# Residue replacements in a minibinder against a HicB family antitoxin

The target was a type II toxin-antitoxin system HicB family antitoxin from Oscillospiraceae.

Target sequence: MIYSYPGCFFQRPDGKYCVVFSDLNNLAAFGSSFDQALANAVNLLAGYIYNLIMKKERIPEPSDIQTLRPYVGDGYSRAFFQTVNVDVDEYAKYYYNSKTEATVTLPRWLEEYARREQIDISAVIQAYLTERYNKQHTVG

Starting binder sequence: SFSEEELRELAERLVSPDTTPEELFEIYDIMREMSLEELFRLGDLAEEAAEATGYSPFWGFFQ

Predicted complex (target, then binder):
Amino acid sequence: MIYSYPGCFFQRPDGKYCVVFSDLNNLAAFGSSFDQALANAVNLLAGYIYNLIMKKERIPEPSDIQTLRPYVGDGYSRAFFQTVNVDVDEYAKYYYNSKTEATVTLPRWLEEYARREQIDISAVIQAYLTERYNKQHTVG
Amino acid sequence: SFSEEELRELAERLVSPDTTPEELFEIYDIMREMSLEELFRLGDLAEEAAEATGYSPFWGFFQ
Repeated sequence: MIYSYPGCFFQRPDGKYCVVFSDLNNLAAFGSSFDQALANAVNLLAGYIYNLIMKKERIPEPSDIQTLRPYVGDGYSRAFFQTVNVDVDEYAKYYYNSKTEATVTLPRWLEEYARREQIDISAVIQAYLTERYNKQHTVG
Repeated sequence: SFSEEELRELAERLVSPDTTPEELFEIYDIMREMSLEELFRLGDLAEEAAEATGYSPFWGFFQ
């Protein structure tokens, strides 16, 4: 699922950036360059929205970027708004990359078959779920 | 406001591969209270910490 929010990019004279999402209670990312700050902002936004979804919390509505005015604070050379787009489902695998456990219950004959054939049940489940996920998230 | 030592501790946690997703979100909540000056200082310290470990996420990775 794609989410889009305007980010305010604050540039320091040395070329470093901070990105602030005012719609997300000033959620912020930083980077040593525009490209790094944008990449970090994408990852941060994706993880933040994903966490709201998992907690079943309200997802703030994005502001219309055309109505926003850049804030220029003390000592920073300029600020501008740019829309940041994220596919939260694609970034979820980075958020939960660590392994977790699930309990499965199998009919005895199937468990015995898997054991006799030395089938790794976890690997089978992971392969199927990954294939199903990829079919649902194929870029067109 | 945040002290230099507080910012350094947060920066080291931001770039650690061992930091849990829950801990990352706690740090993000703290960052929302920072001034722009503090955010830039945090970014500088995070870059320093990443160089020291050879791990380079200047970003809000949540893994």

All structures and binding outcomes here were computed predictions, not experimental measurements.

## Y28W and L39E

Binder Tyr28, in helix 2, rested against target Leu44, while Leu39, in helix 3, met the target's Cys18 and Ala28. With both replaced, the target was predicted to be held more weakly, so the starting sequence remained the working design.

No reliable complex emerged. A charged glutamate probably suited the nonpolar patch poorly, although the bulkier tryptophan could also have been responsible.

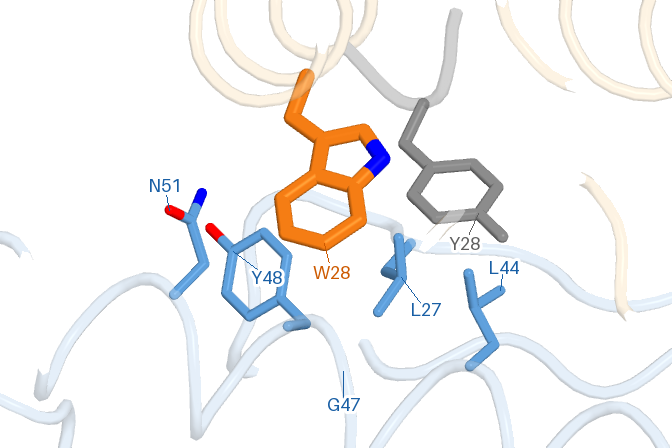
Y28W near target Leu27, Leu44 and Tyr48, with the old side chain gray, the new one orange and target residues blue. Here and below, any dashes link polar atoms that lie close in one sampled model; some don't hold up in repeat predictions, and the text doesn't count them.

## P21D, L42R and F62S

In the binder, Pro21 had no stable partner, Leu42 lay against target Phe30, and Phe62, in the terminal loop, covered target Gly47. Carrying these replacements, the binder was impaired in predicted binding and was set aside.

Its placement was uncertain. Arginine may have been a poor substitute for leucine beside an aromatic ring, but its effect could not be separated from the others.

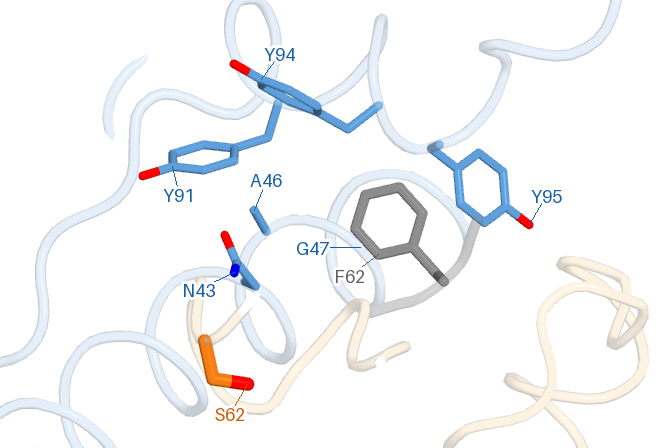
F62S, overlaid on the earlier pose, near target Asn43, Gly47 and Tyr95.

## F40Y, L42I and G60V

Binder Phe40 nestled among the target's Phe10, Arg12, Tyr17, Cys18 and Tyr76. Leu42 met target Phe30, and Gly60 only grazed target Leu44. Together, the replacements seemed to hurt modelled binding and were dropped.

The binder found no convincing position. Even an added hydroxyl or a shifted branch can disturb close packing, and valine also restricts a loop, so any of the three might have mattered.

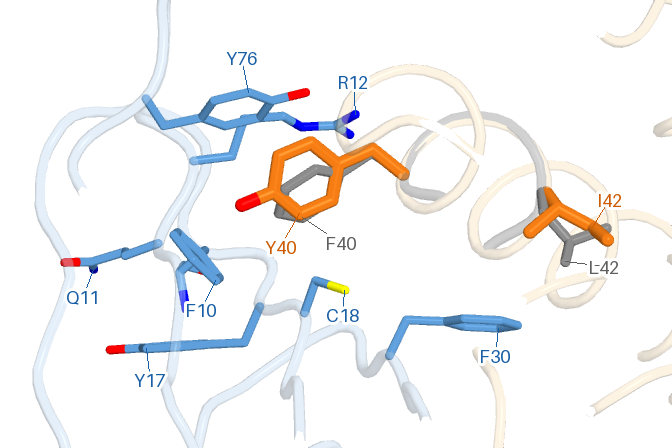
F40Y and L42I, overlaid on the earlier pose, near target Phe10, Arg12, Cys18 and Phe30.

## G43I and F62L

Binder Gly43, in helix 3, brushed target Phe30, and Phe62 lay over target Gly47. The binder bearing both replacements was expected to stick less well than the working design, which was retained.

No dependable contacts could be assigned. One possibility was that isoleucine needed room that did not exist between the helix and the target's ring.

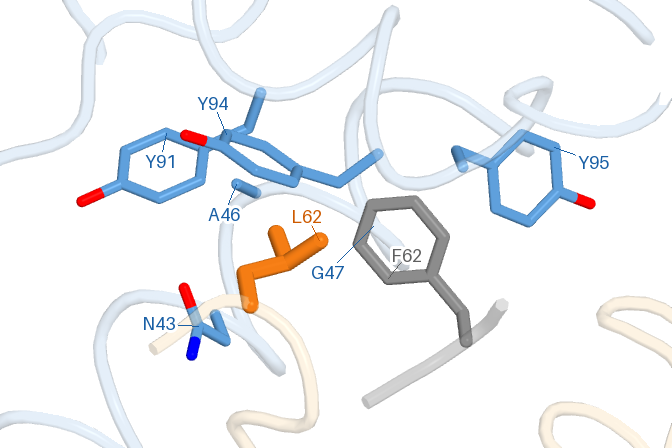
F62L, overlaid on the earlier pose, near target Asn43, Gly47 and Tyr95.

## D44W and F62K

Binder Asp44 formed salt bridges with the target's Arg12 and Lys16, while Phe62 touched target Gly47. Taken as a pair, the replacements appeared to disfavor predicted binding and were not kept.

The complex was unresolved. Tryptophan could not supply a negative charge for the two basic side chains, a plausible cost, though the new lysine was not tested separately.

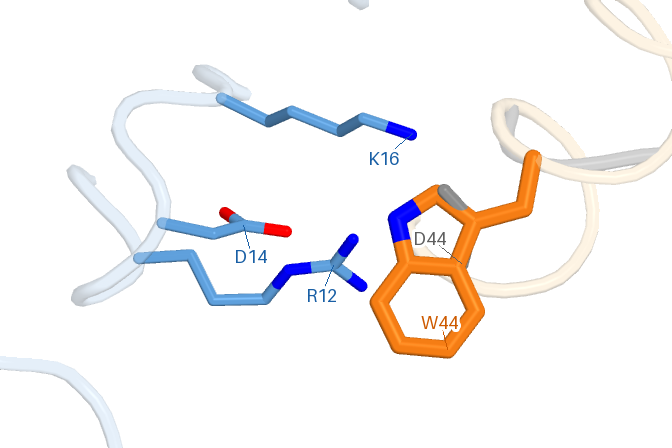
D44W, overlaid on the earlier pose, near target Arg12, Asp14 and Lys16.

## P21Y, F58T and F62N

Binder Pro21 lacked a lasting contact, whereas the loop residues Phe58 and Phe62 met target Gln36 and Gly47, respectively. This design was computed to bind about as strongly as the working design, which stayed in place.

Tyr21 reached target Tyr95, but neither Thr58 nor Asn62 held a steady partner. Either the new aromatic contact offset the losses, or the two phenylalanines had contributed little in this arrangement.

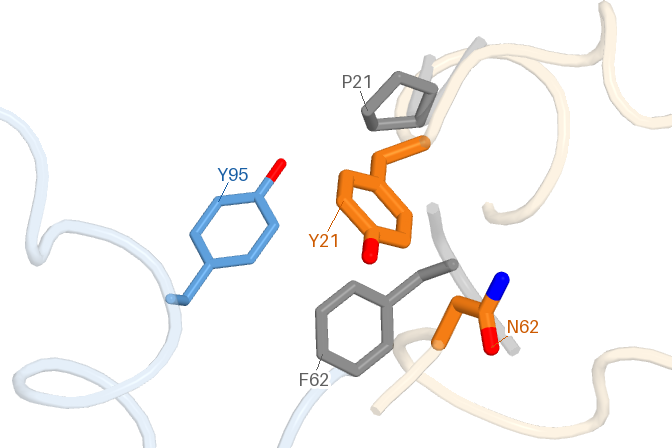
F62N and P21Y with target Tyr95, the old binder overlaid on the new pose.

## L39F and L42A

In binder helix 3, Leu39 contacted the target's Cys18 and Ala28, and Leu42 contacted its Phe30. Had these replacements been adopted, the predicted hold on the target would have been weaker.

The binder had no well-defined placement. Both new residues were nonpolar, so shape probably mattered: phenylalanine may have crowded the target's strands, or alanine may have left a gap.

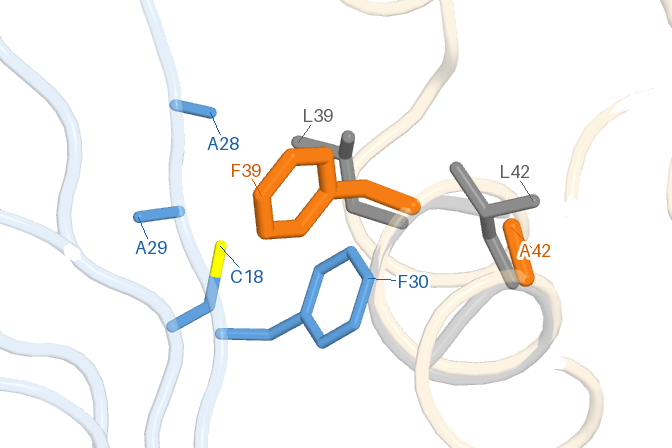
L39F and L42A, overlaid on the earlier pose, near target Cys18, Ala28 and Phe30.

## R32G

Binder Arg32, in helix 2, leaned on the target's Asn25 and Leu27 and hydrogen-bonded to its Tyr48. Carrying R32G, the binder was improved in predicted binding and became the working design.

Gly32 only skimmed target Asn25 and Asn26, and binder Glu47 lost its hydrogen bond to target Ser32. These losses did not explain the gain. Perhaps removing a long side chain let the binder settle more comfortably.

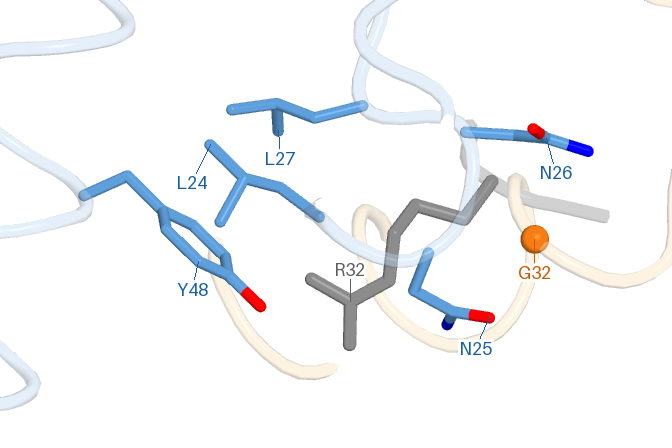
R32G near target Asn25, Asn26, Leu27 and Tyr48.

## D44G

Binder Asp44 was paired with the positive charges of target Arg12 and Lys16. Its replacement seemed to hurt modelled binding severely and was rejected.

No trustworthy complex remained. This single change isolated the importance of Asp44. Both glycine and the earlier tryptophan removed the carboxylate, pointing to the salt bridges, although glycine may also have loosened helix 3.

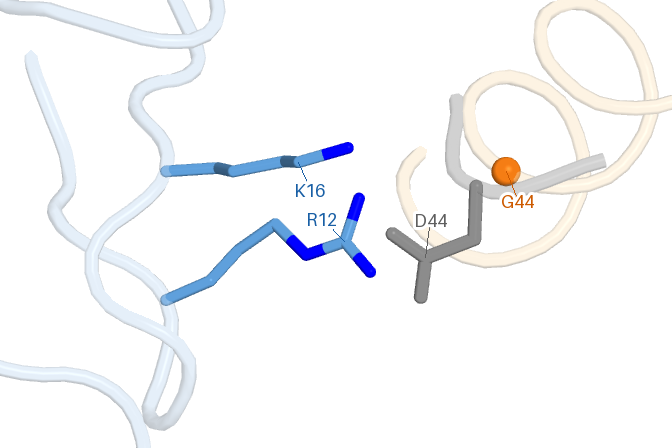
D44G beside target Arg12 and Lys16.

## Y28M and D29S

In the working design, binder Tyr28 touched the target's Leu27 and Leu44, and Asp29 was in marginal contact with its Asn25. The binder bearing these replacements was predicted to stick less well and was discarded.

Met28 kept both leucine contacts and added target Tyr48, Ser29 still grazed target Asn25, and binder Phe58 reached target Leu44. The contacts did not account for the decline, though flexible methionine may have fitted less firmly than tyrosine.

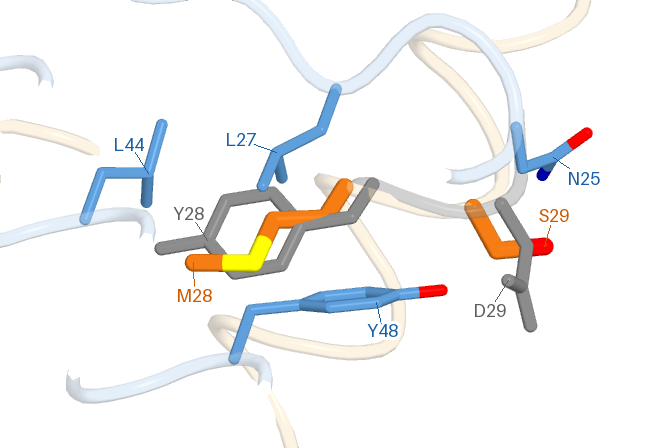
Y28M and D29S near target Asn25, Leu27, Leu44 and Tyr48.

## L36I and Q63N

Binder Leu36, in helix 3, sat against the target's Phe10 and Tyr76, while the terminal Gln63 just reached its Tyr95. Taken together, the replacements appeared to favor computed binding, and both entered the working design.

Ile36 kept the same aromatic partners, and Asn63 had no stable contact. Elsewhere, binder Asp29 gained a hydrogen bond to target Asn25 and the Gly32 backbone gained one to target Asn26, while binder Phe40 left target Tyr76. A subtle repositioning may have helped, but neither replacement could be credited alone.

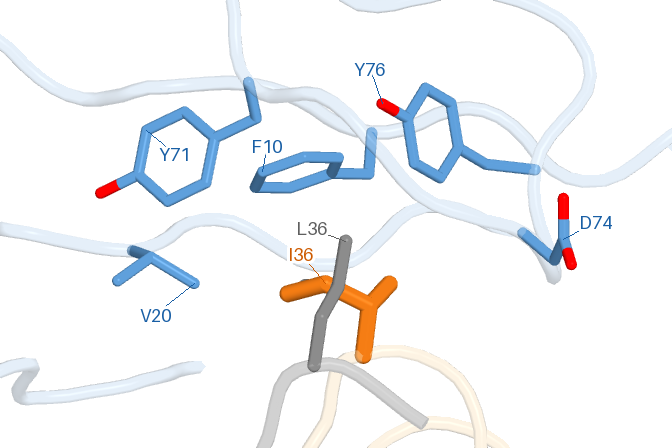
L36I near target Phe10, Val20, Tyr71 and Tyr76.

## L24M, I36P and F40A

Binder Leu24 had no consistent partner, and Ile36 met target Phe10 and Tyr76. Phe40 was surrounded by the target's Phe10, Arg12, Lys16, Tyr17 and Cys18. This design was predicted to bind far more weakly than the working design and was abandoned.

It could not be placed reliably. Alanine probably left the space of the Phe40 ring empty, and proline may have compounded the damage by altering the backbone.

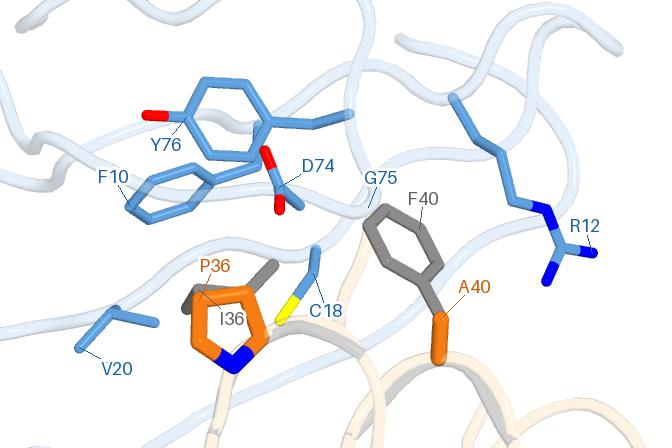
F40A and I36P, overlaid on the earlier pose, near target Phe10, Arg12, Cys18 and Tyr76.

## M31V and I36M

Binder Met31, in helix 2, lay on the target's Ala28 and Phe30, and Ile36 on its Phe10 and Tyr76. With these replacements, the target was expected to be held much more weakly, so the working design stood.

No credible arrangement was found. Valine might have been too short to reach the target's strand, or methionine too long and mobile to substitute for isoleucine.

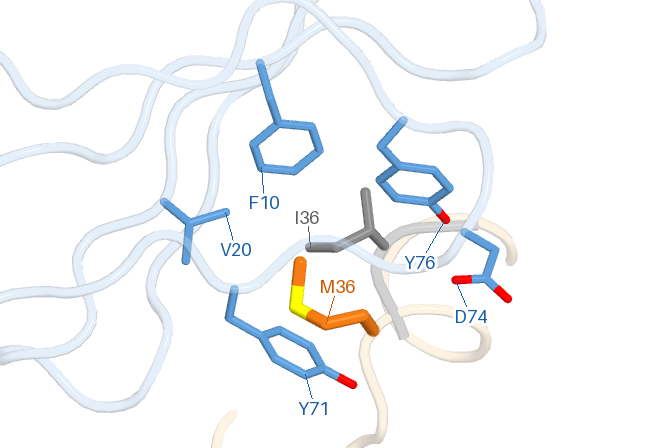
I36M near target Phe10, Val20, Tyr71 and Tyr76.

## E37P, G60N and F62Q

All three binder residues made only glancing contacts: Glu37 with target Asp74, Gly60 with target Asn43, and Phe62 by now with target Tyr91 and Tyr95. Carrying the replacements, the binder improved in predicted binding and became the working design.

Pro37 settled against target Tyr76, Asn60 had no steady partner, and Gln62 brushed target Tyr95 and Tyr96. Binder Phe25, Ile36 and Phe40 picked up target Gly47, Tyr71 and Tyr76, respectively, while Asp29 lost its hydrogen bond. Proline often suits the start of a helix and here removed a negative charge near target Asp74, a plausible benefit that was not isolated.

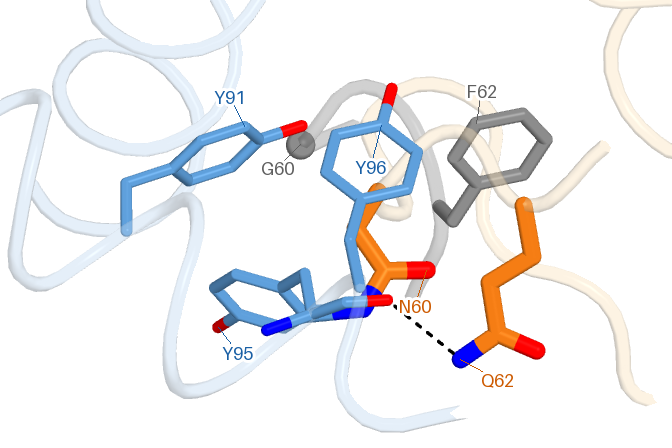
F62Q and G60N near target Tyr91, Tyr95 and Tyr96, the old binder overlaid on the new pose.

## F40M and Q62M

Binder Phe40 contacted the target's Phe10, Arg12, Lys16, Tyr17, Cys18 and Tyr76, whereas Gln62 grazed its Tyr95 and Tyr96. The pair seemed to hurt modelled binding greatly and was not carried forward.

Met40 retained only target Phe10 and Arg12, and Met62 had no lasting contact. Binder Ile36 and Pro37 lost target Tyr76, and Phe25 lost target Gly47. The likeliest reading was that methionine could not fill the site as phenylalanine's flat ring had.

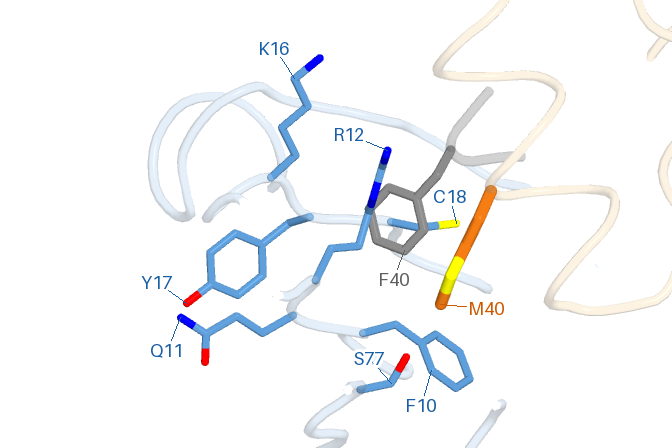
F40M near target Phe10, Arg12, Lys16, Tyr17 and Cys18.

## Y55H and W59F

Neither Tyr55 nor Trp59, both in the binder's terminal loop, engaged the target steadily. The binder bearing these replacements was predicted to stick better than the working design, and both were kept.

His55 remained unengaged, but Phe59 lay against target Asn43 and Tyr95. Meanwhile, binder Tyr28, Ile36 and Phe61 lost target Leu27, Tyr71 and Tyr96, respectively. The smaller ring may have fitted where tryptophan had not, though histidine could have helped indirectly.

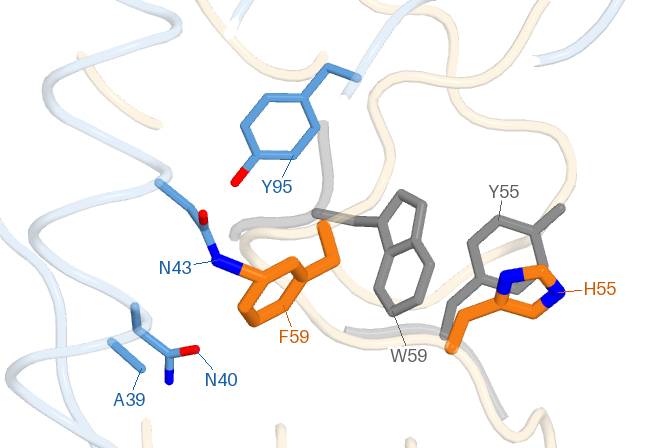
W59F and Y55H near target Ala39, Asn40, Asn43 and Tyr95.

## The resulting design and the target's preferences

The best design overall combined R32G, L36I, E37P, Y55H, W59F, G60N, F62Q and Q63N. Its predicted binding was far better than the starting binder's, and its interface was modelled with confidence.

Final binder sequence: SFSEEELRELAERLVSPDTTPEELFEIYDIMGEMSIPELFRLGDLAEEAAEATGHSPFFNFQN

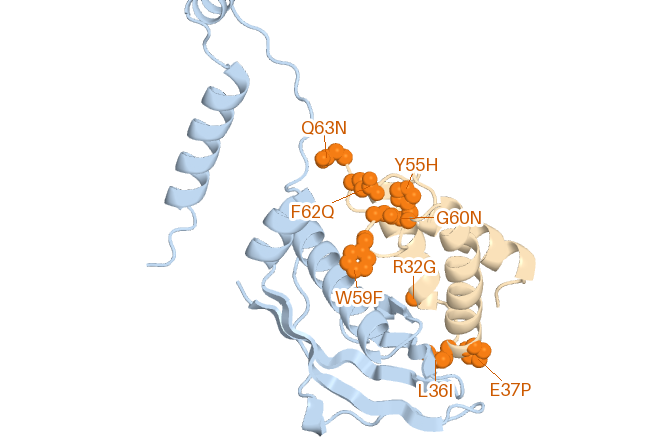
The whole complex, with the target pale blue, the binder pale orange and side chains differing from the start as orange spheres.

The predictions favored a binder anchored by helix 3, with Phe40 among the target's Phe10, Arg12, Lys16, Tyr17 and Cys18, and acidic Asp44 paired with its Arg12 and Lys16. Binder Glu47 also bridged to target Lys16, but was never varied.

Around this anchor, they favored well-fitted nonpolar side chains: binder Ile36 and Pro37 at target Tyr76, Leu39 at target Ala28, and Met31 and Leu42 at target Phe30. Binder Phe25, also never varied, and Tyr28 supplied rings against the target helix bearing Leu44 and Tyr48. In the binder's loop, Phe58 met target Phe30 and Leu44, and Phe59 and Phe61 met target Tyr95, while positions 60, 62 and 63 accepted polar amides. Glycine was preferred over arginine at binder position 32.

The predictions argued against removing the charge at binder position 44, replacing Phe40, or putting charges or different shapes at positions 39 and 42. Apart from Asp44, these cautions rested on combined replacements and were correspondingly less certain.